Interviewer: The target is a thermonuclease family protein from Methylobacteriaceae: GETVPATAVPPPAPPAPIPSNAGPEVRGVPEVVDTGTLTIRGRTVRLLGVVGEGGALARQLARYLRRREVVCSGDTEMRCRLDGDDLAALIVTAGGARATEDAPPDLVEAEDQARAERAGLWQRER

The starting nanobody, numbered sequentially rather than by an antibody scheme, is: EVQLVESGGGLVQAGGSLRLSCVASGIFNFLSVLAWYRQPPGNERDWVATIRGGITNYADSVKGRFTVSRDNAKNTLYLQMNSLEPEDTATYYCWDRLDDIWGQGTLVTVSS

Co-folded model of the target and the binder:
Amino acid sequence: GETVPATAVPPPAPPAPIPSNAGPEVRGVPEVVDTGTLTIRGRTVRLLGVVGEGGALARQLARYLRRREVVCSGDTEMRCRLDGDDLAALIVTAGGARATEDAPPDLVEAEDQARAERAGLWQRER
Amino acid sequence: EVQLVESGGGLVQAGGSLRLSCVASGIFNFLSVLAWYRQPPGNERDWVATIRGGITNYADSVKGRFTVSRDNAKNTLYLQMNSLEPEDTATYYCWDRLDDIWGQGTLVTVSS
Repeated sequence: GETVPATAVPPPAPPAPIPSNAGPEVRGVPEVVDTGTLTIRGRTVRLLGVVGEGGALARQLARYLRRREVVCSGDTEMRCRLDGDDLAALIVTAGGARATEDAPPDLVEAEDQARAERAGLWQRER
Repeated sequence: EVQLVESGGGLVQAGGSLRLSCVASGIFNFLSVLAWYRQPPGNERDWVATIRGGITNYADSVKGRFTVSRDNAKNTLYLQMNSLEPEDTATYYCWDRLDDIWGQGTLVTVSS
């Protein structure tokens, strides 16, 4: 046949850990634009399901994240992790941002918790 | 640079109640974990309660009797202590995890 014998056996491909639903990964120490928007190495990263807040809350988040690396994945909007913890959930649970109308269930629950405990944004509601 | 000052300690009979306050000289970060610890006489400092963003956790020994809360407008962390027992006797400290800052403590003595 036309098959040419291989002069070298290709090495077996290592199993690649492919994150499901992941787009390109973005990793780095973020700059905070607001509590739902970061800049990582010059790239804008919007947190999936989060309505960001500026002002004092953004400055407090920036201080919390100072010199700390986050790992983000996704497409138009991303999920980010800080030391393995979901960053959006941390922020929303602490009352630092609102969940969007179509947010994933974990963020809706985080916002409900923050409202019930009058955390952050919710301490002055009404 | 943030300073924490506890107050509200004192002598109380068993079964009584007491409310401790911890006032900060600056604004608490909304992401900061704030906590109460206590140091019984001659013993190590033990964790009592933690609050972050309205979520609270308690040591088993105080669940149902103690309530931690926070008033960000007043930069104040509270510990409401009910149904006090002699083993609750300790110096109580507040702690801001983000800045790793402790207050100087307030003594609670529970007499039988």

Designer: Every structure and binding outcome here is a model's prediction, and none is measured.

Interviewer: Is F30H in the binder good or bad for binding?

Designer: Bad, by prediction. F30, in CDR1, rests against target L57, Q60, L61, A94 and G96, and its backbone hydrogen-bonds to Q60. With histidine, the model cannot place the binder reliably. A smaller, more polar ring probably suits this largely hydrophobic patch less well.

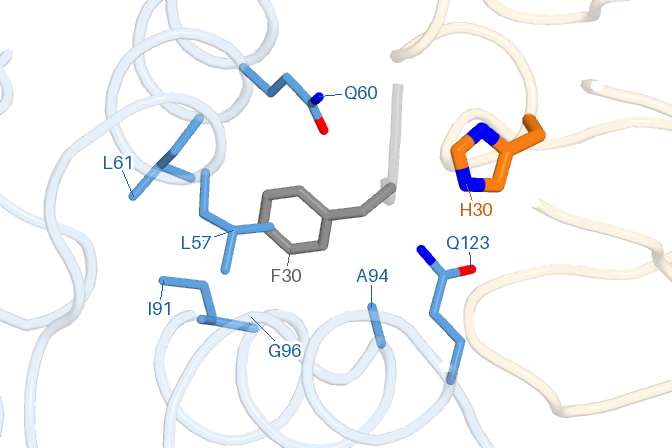
F30H near target L57, Q60, L61 and A94, with the old side chain gray, the new one orange and target residues blue. The close-ups each come from a single predicted structure, whose polar contacts are dashed; some don't hold up in repeat predictions, and the text doesn't count them.

Interviewer: Which way does G54Y shift affinity?

Designer: Downward, the model predicts. G54, in CDR2, only grazes target E117 and A119, and the tyrosine variant has no dependable placement. A bulky ring may be hard to accommodate there.

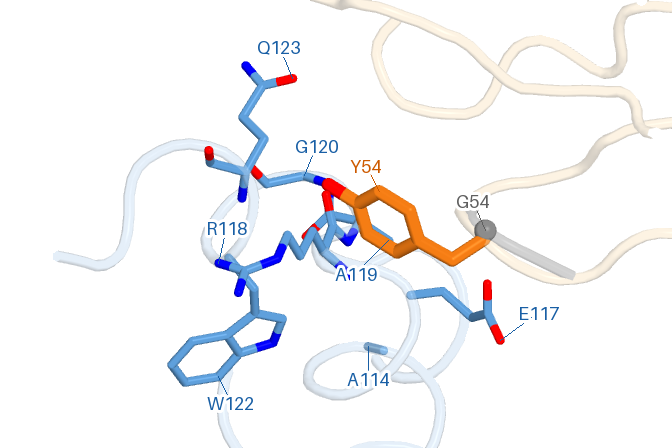
G54Y laid onto the earlier pose, near target E117, R118 and A119.

Interviewer: Does L31F weaken binding?

Designer: Yes, it is predicted to. L31, in CDR1, sits against L61 and Y64 on a target helix. With phenylalanine, the binding arrangement becomes uncertain. Both side chains are hydrophobic, so I suspect shape matters here.

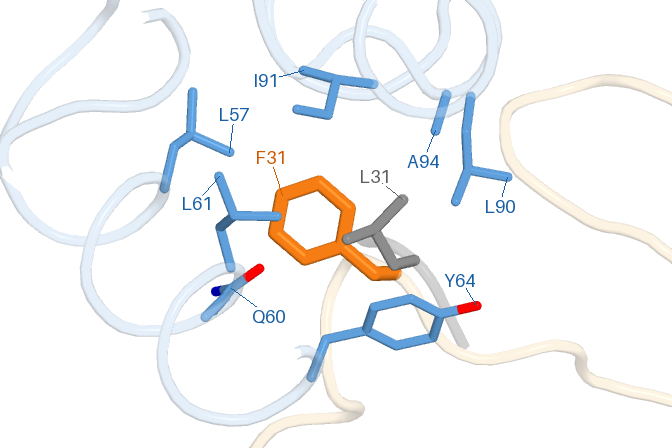
L31F laid onto the earlier pose, near target L61, Y64 and L90.

Interviewer: Tighter or looser after G54P?

Designer: Neither, really, as modelled. Proline settles against target T93, Q113 and E117. The binder shifts, its W47 meeting target P5 while its L31 leaves target L61. The gains and losses may cancel, and the starting design remains the baseline.

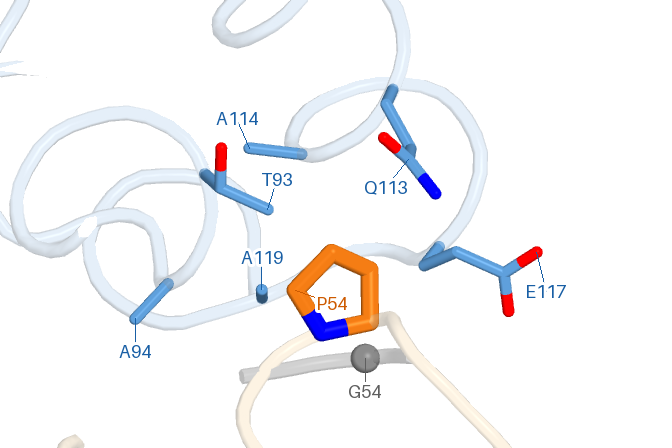
G54P near target T93, Q113 and E117, with the old binder laid onto the new pose.

Interviewer: Does R97K weaken the interaction?

Designer: No, the predicted interaction tightens, and K97 joins the baseline. Neither arginine nor lysine at this CDR3 position keeps a lasting contact with the target, and both are positively charged. The contacts don't explain the gain.

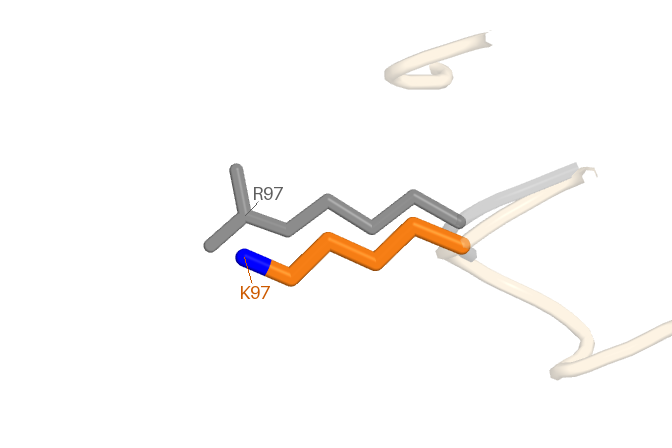
R97K, with no target residue close enough to be drawn.

Interviewer: What is the effect of G54R?

Designer: Negative, in the prediction. Where glycine skims the surface, arginine lies against target Q113 and E117 and forms a salt bridge with E117. Binder L98 also gains contact with target R63. But the binder moves, so fitting a large side chain here may cost more than the new contacts return. G54 stays.

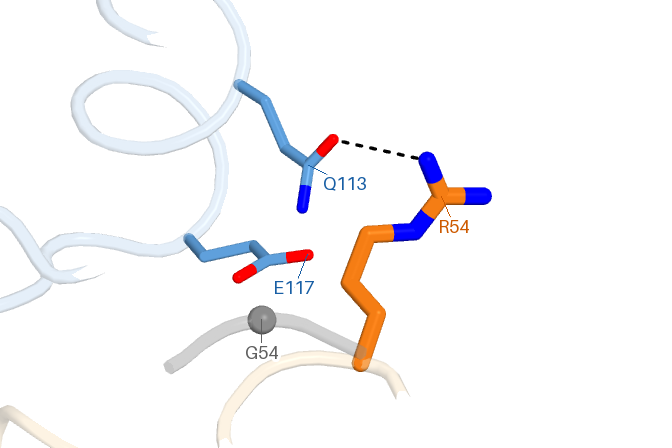
G54R beside target Q113 and E117.

Interviewer: Is F30I good or bad for binding?

Designer: Bad, the model says. In the baseline, F30 nestles among target L57, Q60, L61, I91, A94 and G96. Isoleucine only brushes part of that patch. The binder repositions, and its L31 trades target L90 for A94. Hydrophobicity alone seems insufficient, and the flat ring's reach probably matters.

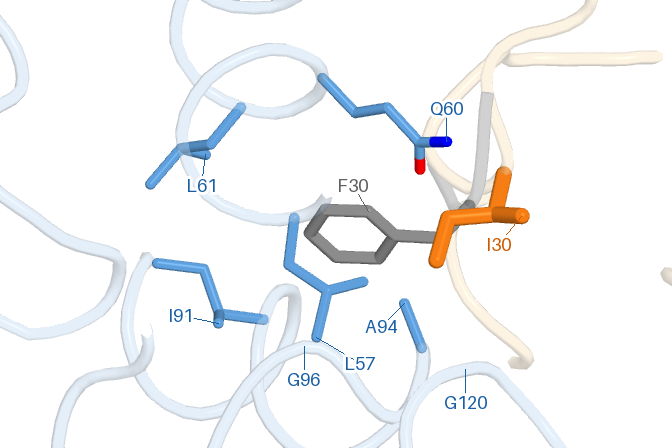
F30I among target L57, Q60, L61, I91 and A94.

Interviewer: Where does G53V send affinity?

Designer: In neither direction; predicted affinity is about unchanged. Glycine at this CDR2 position lightly touches target T93 and A94, while valine packs against both and against L90. Elsewhere, binder R52 gains a salt bridge to target D85, binder N72 a backbone hydrogen bond to target Q123, and binder L98 contact with target R63. These additions bring no clear benefit, so the baseline stands.

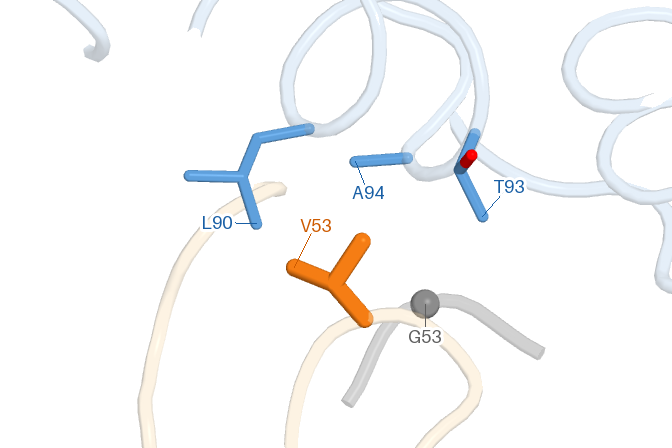
G53V beside target L90, T93 and A94.

Interviewer: Does N29D+F30W weaken binding?

Designer: Yes, predicted binding falls sharply. N29, in CDR1, leans on target Q60 and hydrogen-bonds to its backbone, next to the patch that binder F30 occupies. The double mutant cannot be positioned with confidence. Aspartate lacks asparagine's side-chain hydrogen-bond donor, and tryptophan may be too large, but I can't separate their effects.

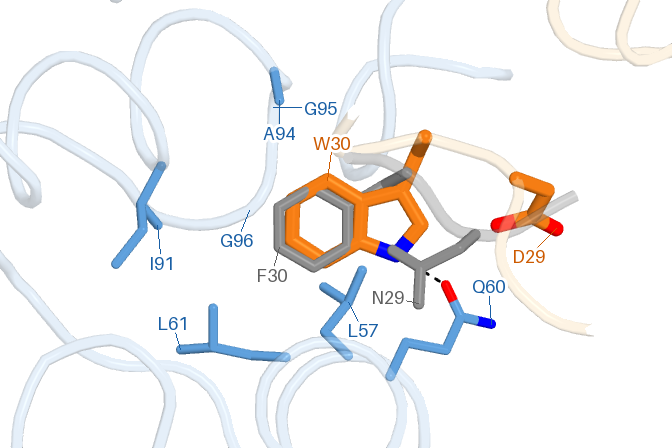
N29D+F30W near target L57, Q60, L61 and A94.

Interviewer: Tighter or looser with D99A?

Designer: Looser, as computed. D99, in CDR3, forms a salt bridge with target R63, whereas alanine hardly reaches that arginine. Losing the charge pair is the likely cost, and D99 stays.

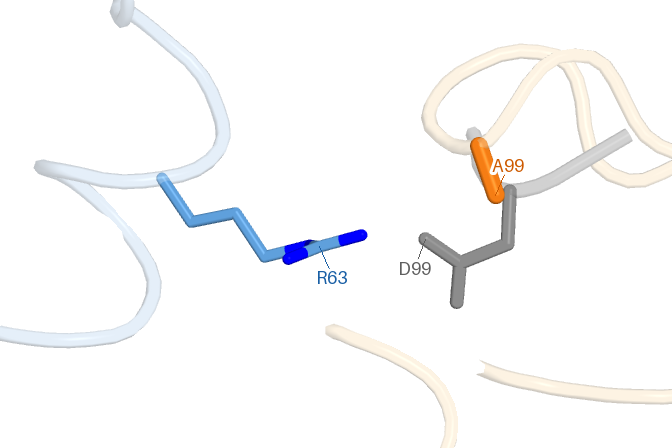
D99A beside target R63.

Interviewer: Does G53S+I55W weaken the interaction?

Designer: No, the modelled interaction is essentially unaffected. Serine makes firmer contact with target A94 than glycine does. I55, also in CDR2, rests on target T93, while tryptophan finds no consistent partner. The mutations may offset each other or may each matter little. Neither is kept.

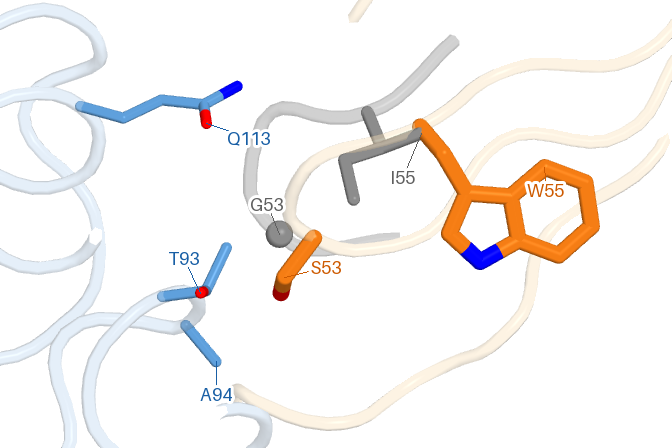
G53S+I55W near target T93, A94 and Q113.

Interviewer: What is the effect of R52F?

Designer: Positive, and the predicted gain is large. Arginine at this CDR2 position only grazes target Y64 and L90. Phenylalanine presses against target T93 and A94 as the binder shifts. This mostly nonpolar stretch of helix probably welcomes a hydrophobic ring more than a flexible, charged chain. The baseline now carries R52F+R97K.

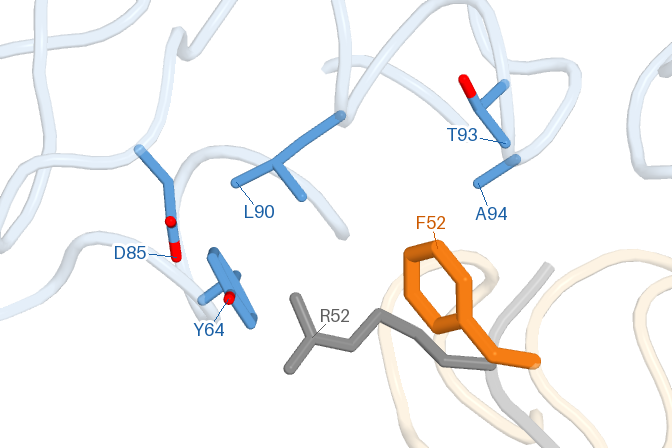
R52F among target Y64, D85, L90, T93 and A94.

Interviewer: Good or bad for binding: F28W?

Designer: Bad, according to the prediction. Either ring at this CDR1 position merely brushes target Q60. Binder Y37 gains contact with target P5, and binder I55 with target P12, so the contacts offer no clear reason for the decline. F28 stays.

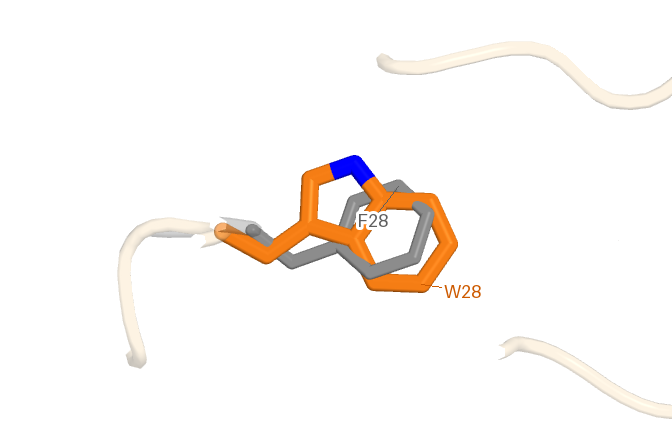
F28W with the old binder laid onto the new pose and no target residue close enough to be drawn.

Interviewer: Which way does V33T+G53V move affinity?

Designer: Upward, by prediction, and both enter the baseline. Binder position 33, in CDR1, has no persistent target contact before or after. V53 sits against target T93 and A94, where glycine only skims A94 and A119. The binder shifts, and its framework N72 meets target Q123, while its F30, F52 and I55 lose target I91, A94 and Q113, respectively.

G53V alone is neutral in the earlier step, with R52 still present. The gain might therefore depend on T33, on the neighboring F52, or on both, and neither mutation earns sole credit.

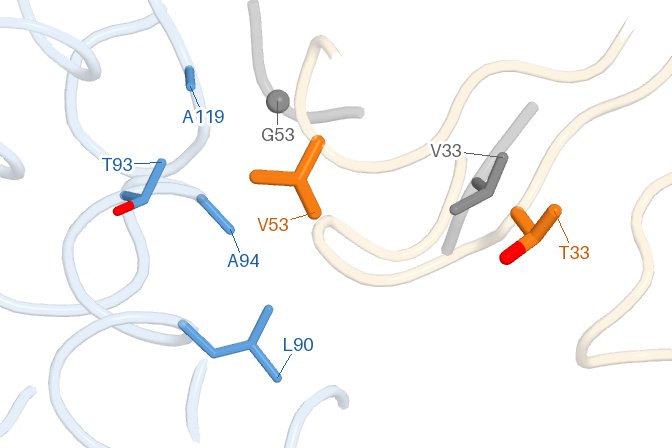
V33T+G53V with target L90, T93, A94 and A119.

Interviewer: Does D99P weaken binding?

Designer: Yes, in the model. The salt bridge to target R63 disappears, and proline makes no stable contact in its place. As with alanine, the missing charge is a plausible cause, though proline may also constrain the loop.

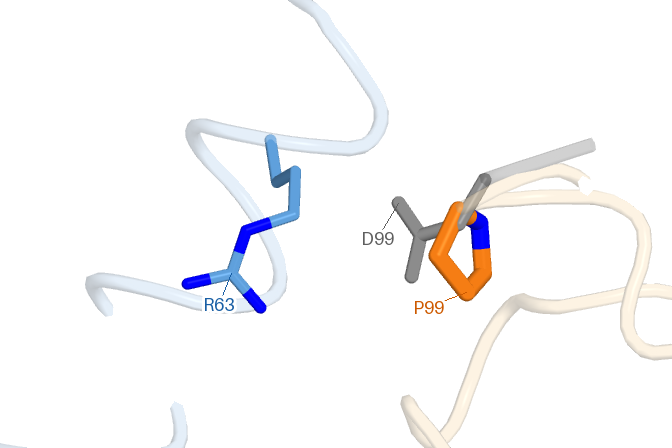
D99P beside target R63.

Interviewer: Tighter or looser after L31G?

Designer: Much looser, the model predicts. In this baseline, L31 lies against target Y64, L90 and A94. With glycine, no reliable binding arrangement emerges. Removing the side chain probably leaves a gap on that hydrophobic surface and may make CDR1 floppier.

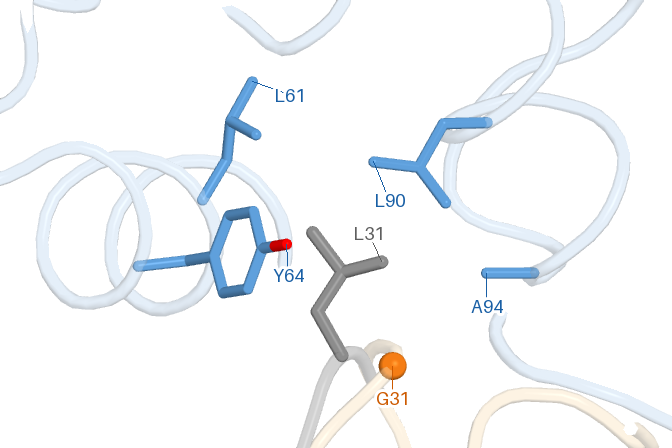
L31G laid onto the earlier pose, near target L61, Y64, L90 and A94.

Interviewer: Does D99N weaken the interaction?

Designer: Yes, the predicted interaction weakens greatly. Asparagine is about the size of aspartate and hydrogen-bonds to target R63, but cannot form the salt bridge. Together with alanine and proline, that points to the negative charge. The contacts don't explain why this subtle change costs so much.

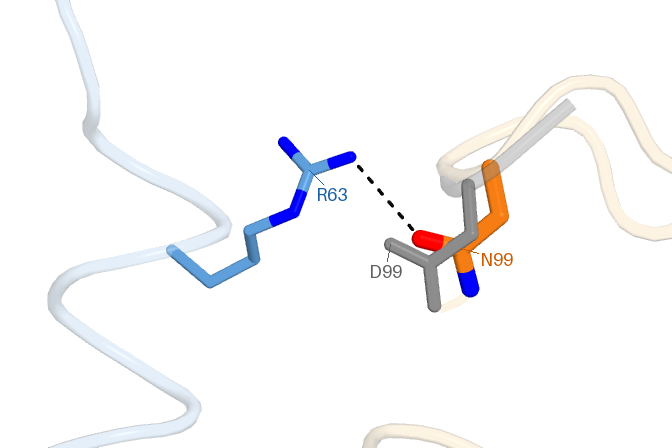
D99N beside target R63.

Interviewer: Which design comes out best overall?

Designer: The one carrying V33T+R52F+G53V+R97K, with a confidently modelled interface and far better predicted binding than the start: EVQLVESGGGLVQAGGSLRLSCVASGIFNFLSTLAWYRQPPGNERDWVATIFVGITNYADSVKGRFTVSRDNAKNTLYLQMNSLEPEDTATYYCWDKLDDIWGQGTLVTVSS

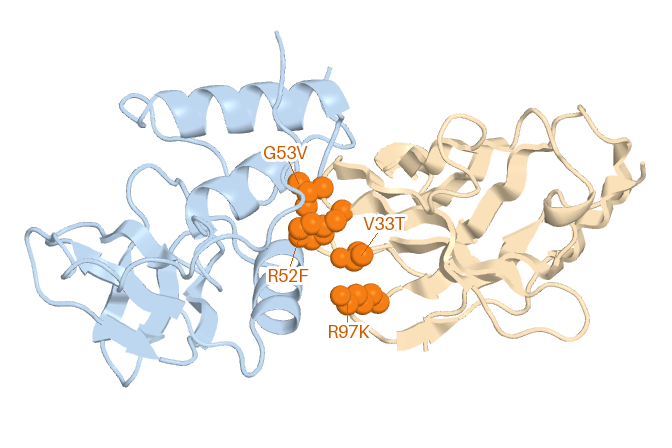
The final complex, with the target pale blue, the binder pale orange and the side chains of V33T+R52F+G53V+R97K as orange spheres.

Interviewer: So what does this target want from a binder?

Designer: The predictions favor well-fitted hydrophobic side chains against its helices, plus a charge pair. In CDR1, that means F30 on target L57, Q60, L61, A94 and G96, and L31 on target Y64, L90 and A94. In CDR2, they favor F52, which ends up against target Y64 and L90, and V53, introduced alongside T33, against target T93 and A94. In CDR3, they favor negatively charged D99 facing target R63, and K97 for reasons the contacts leave open.

Binder N29, N72 and L98 add hydrogen bonds to target Q60, Q123 and R63, respectively, though no step isolates their worth.

The predictions argue against changing the size or polarity of binder F30 and L31, neutralizing D99, enlarging F28, or putting a large side chain at 54. They also caution that extra contacts alone need not improve a design.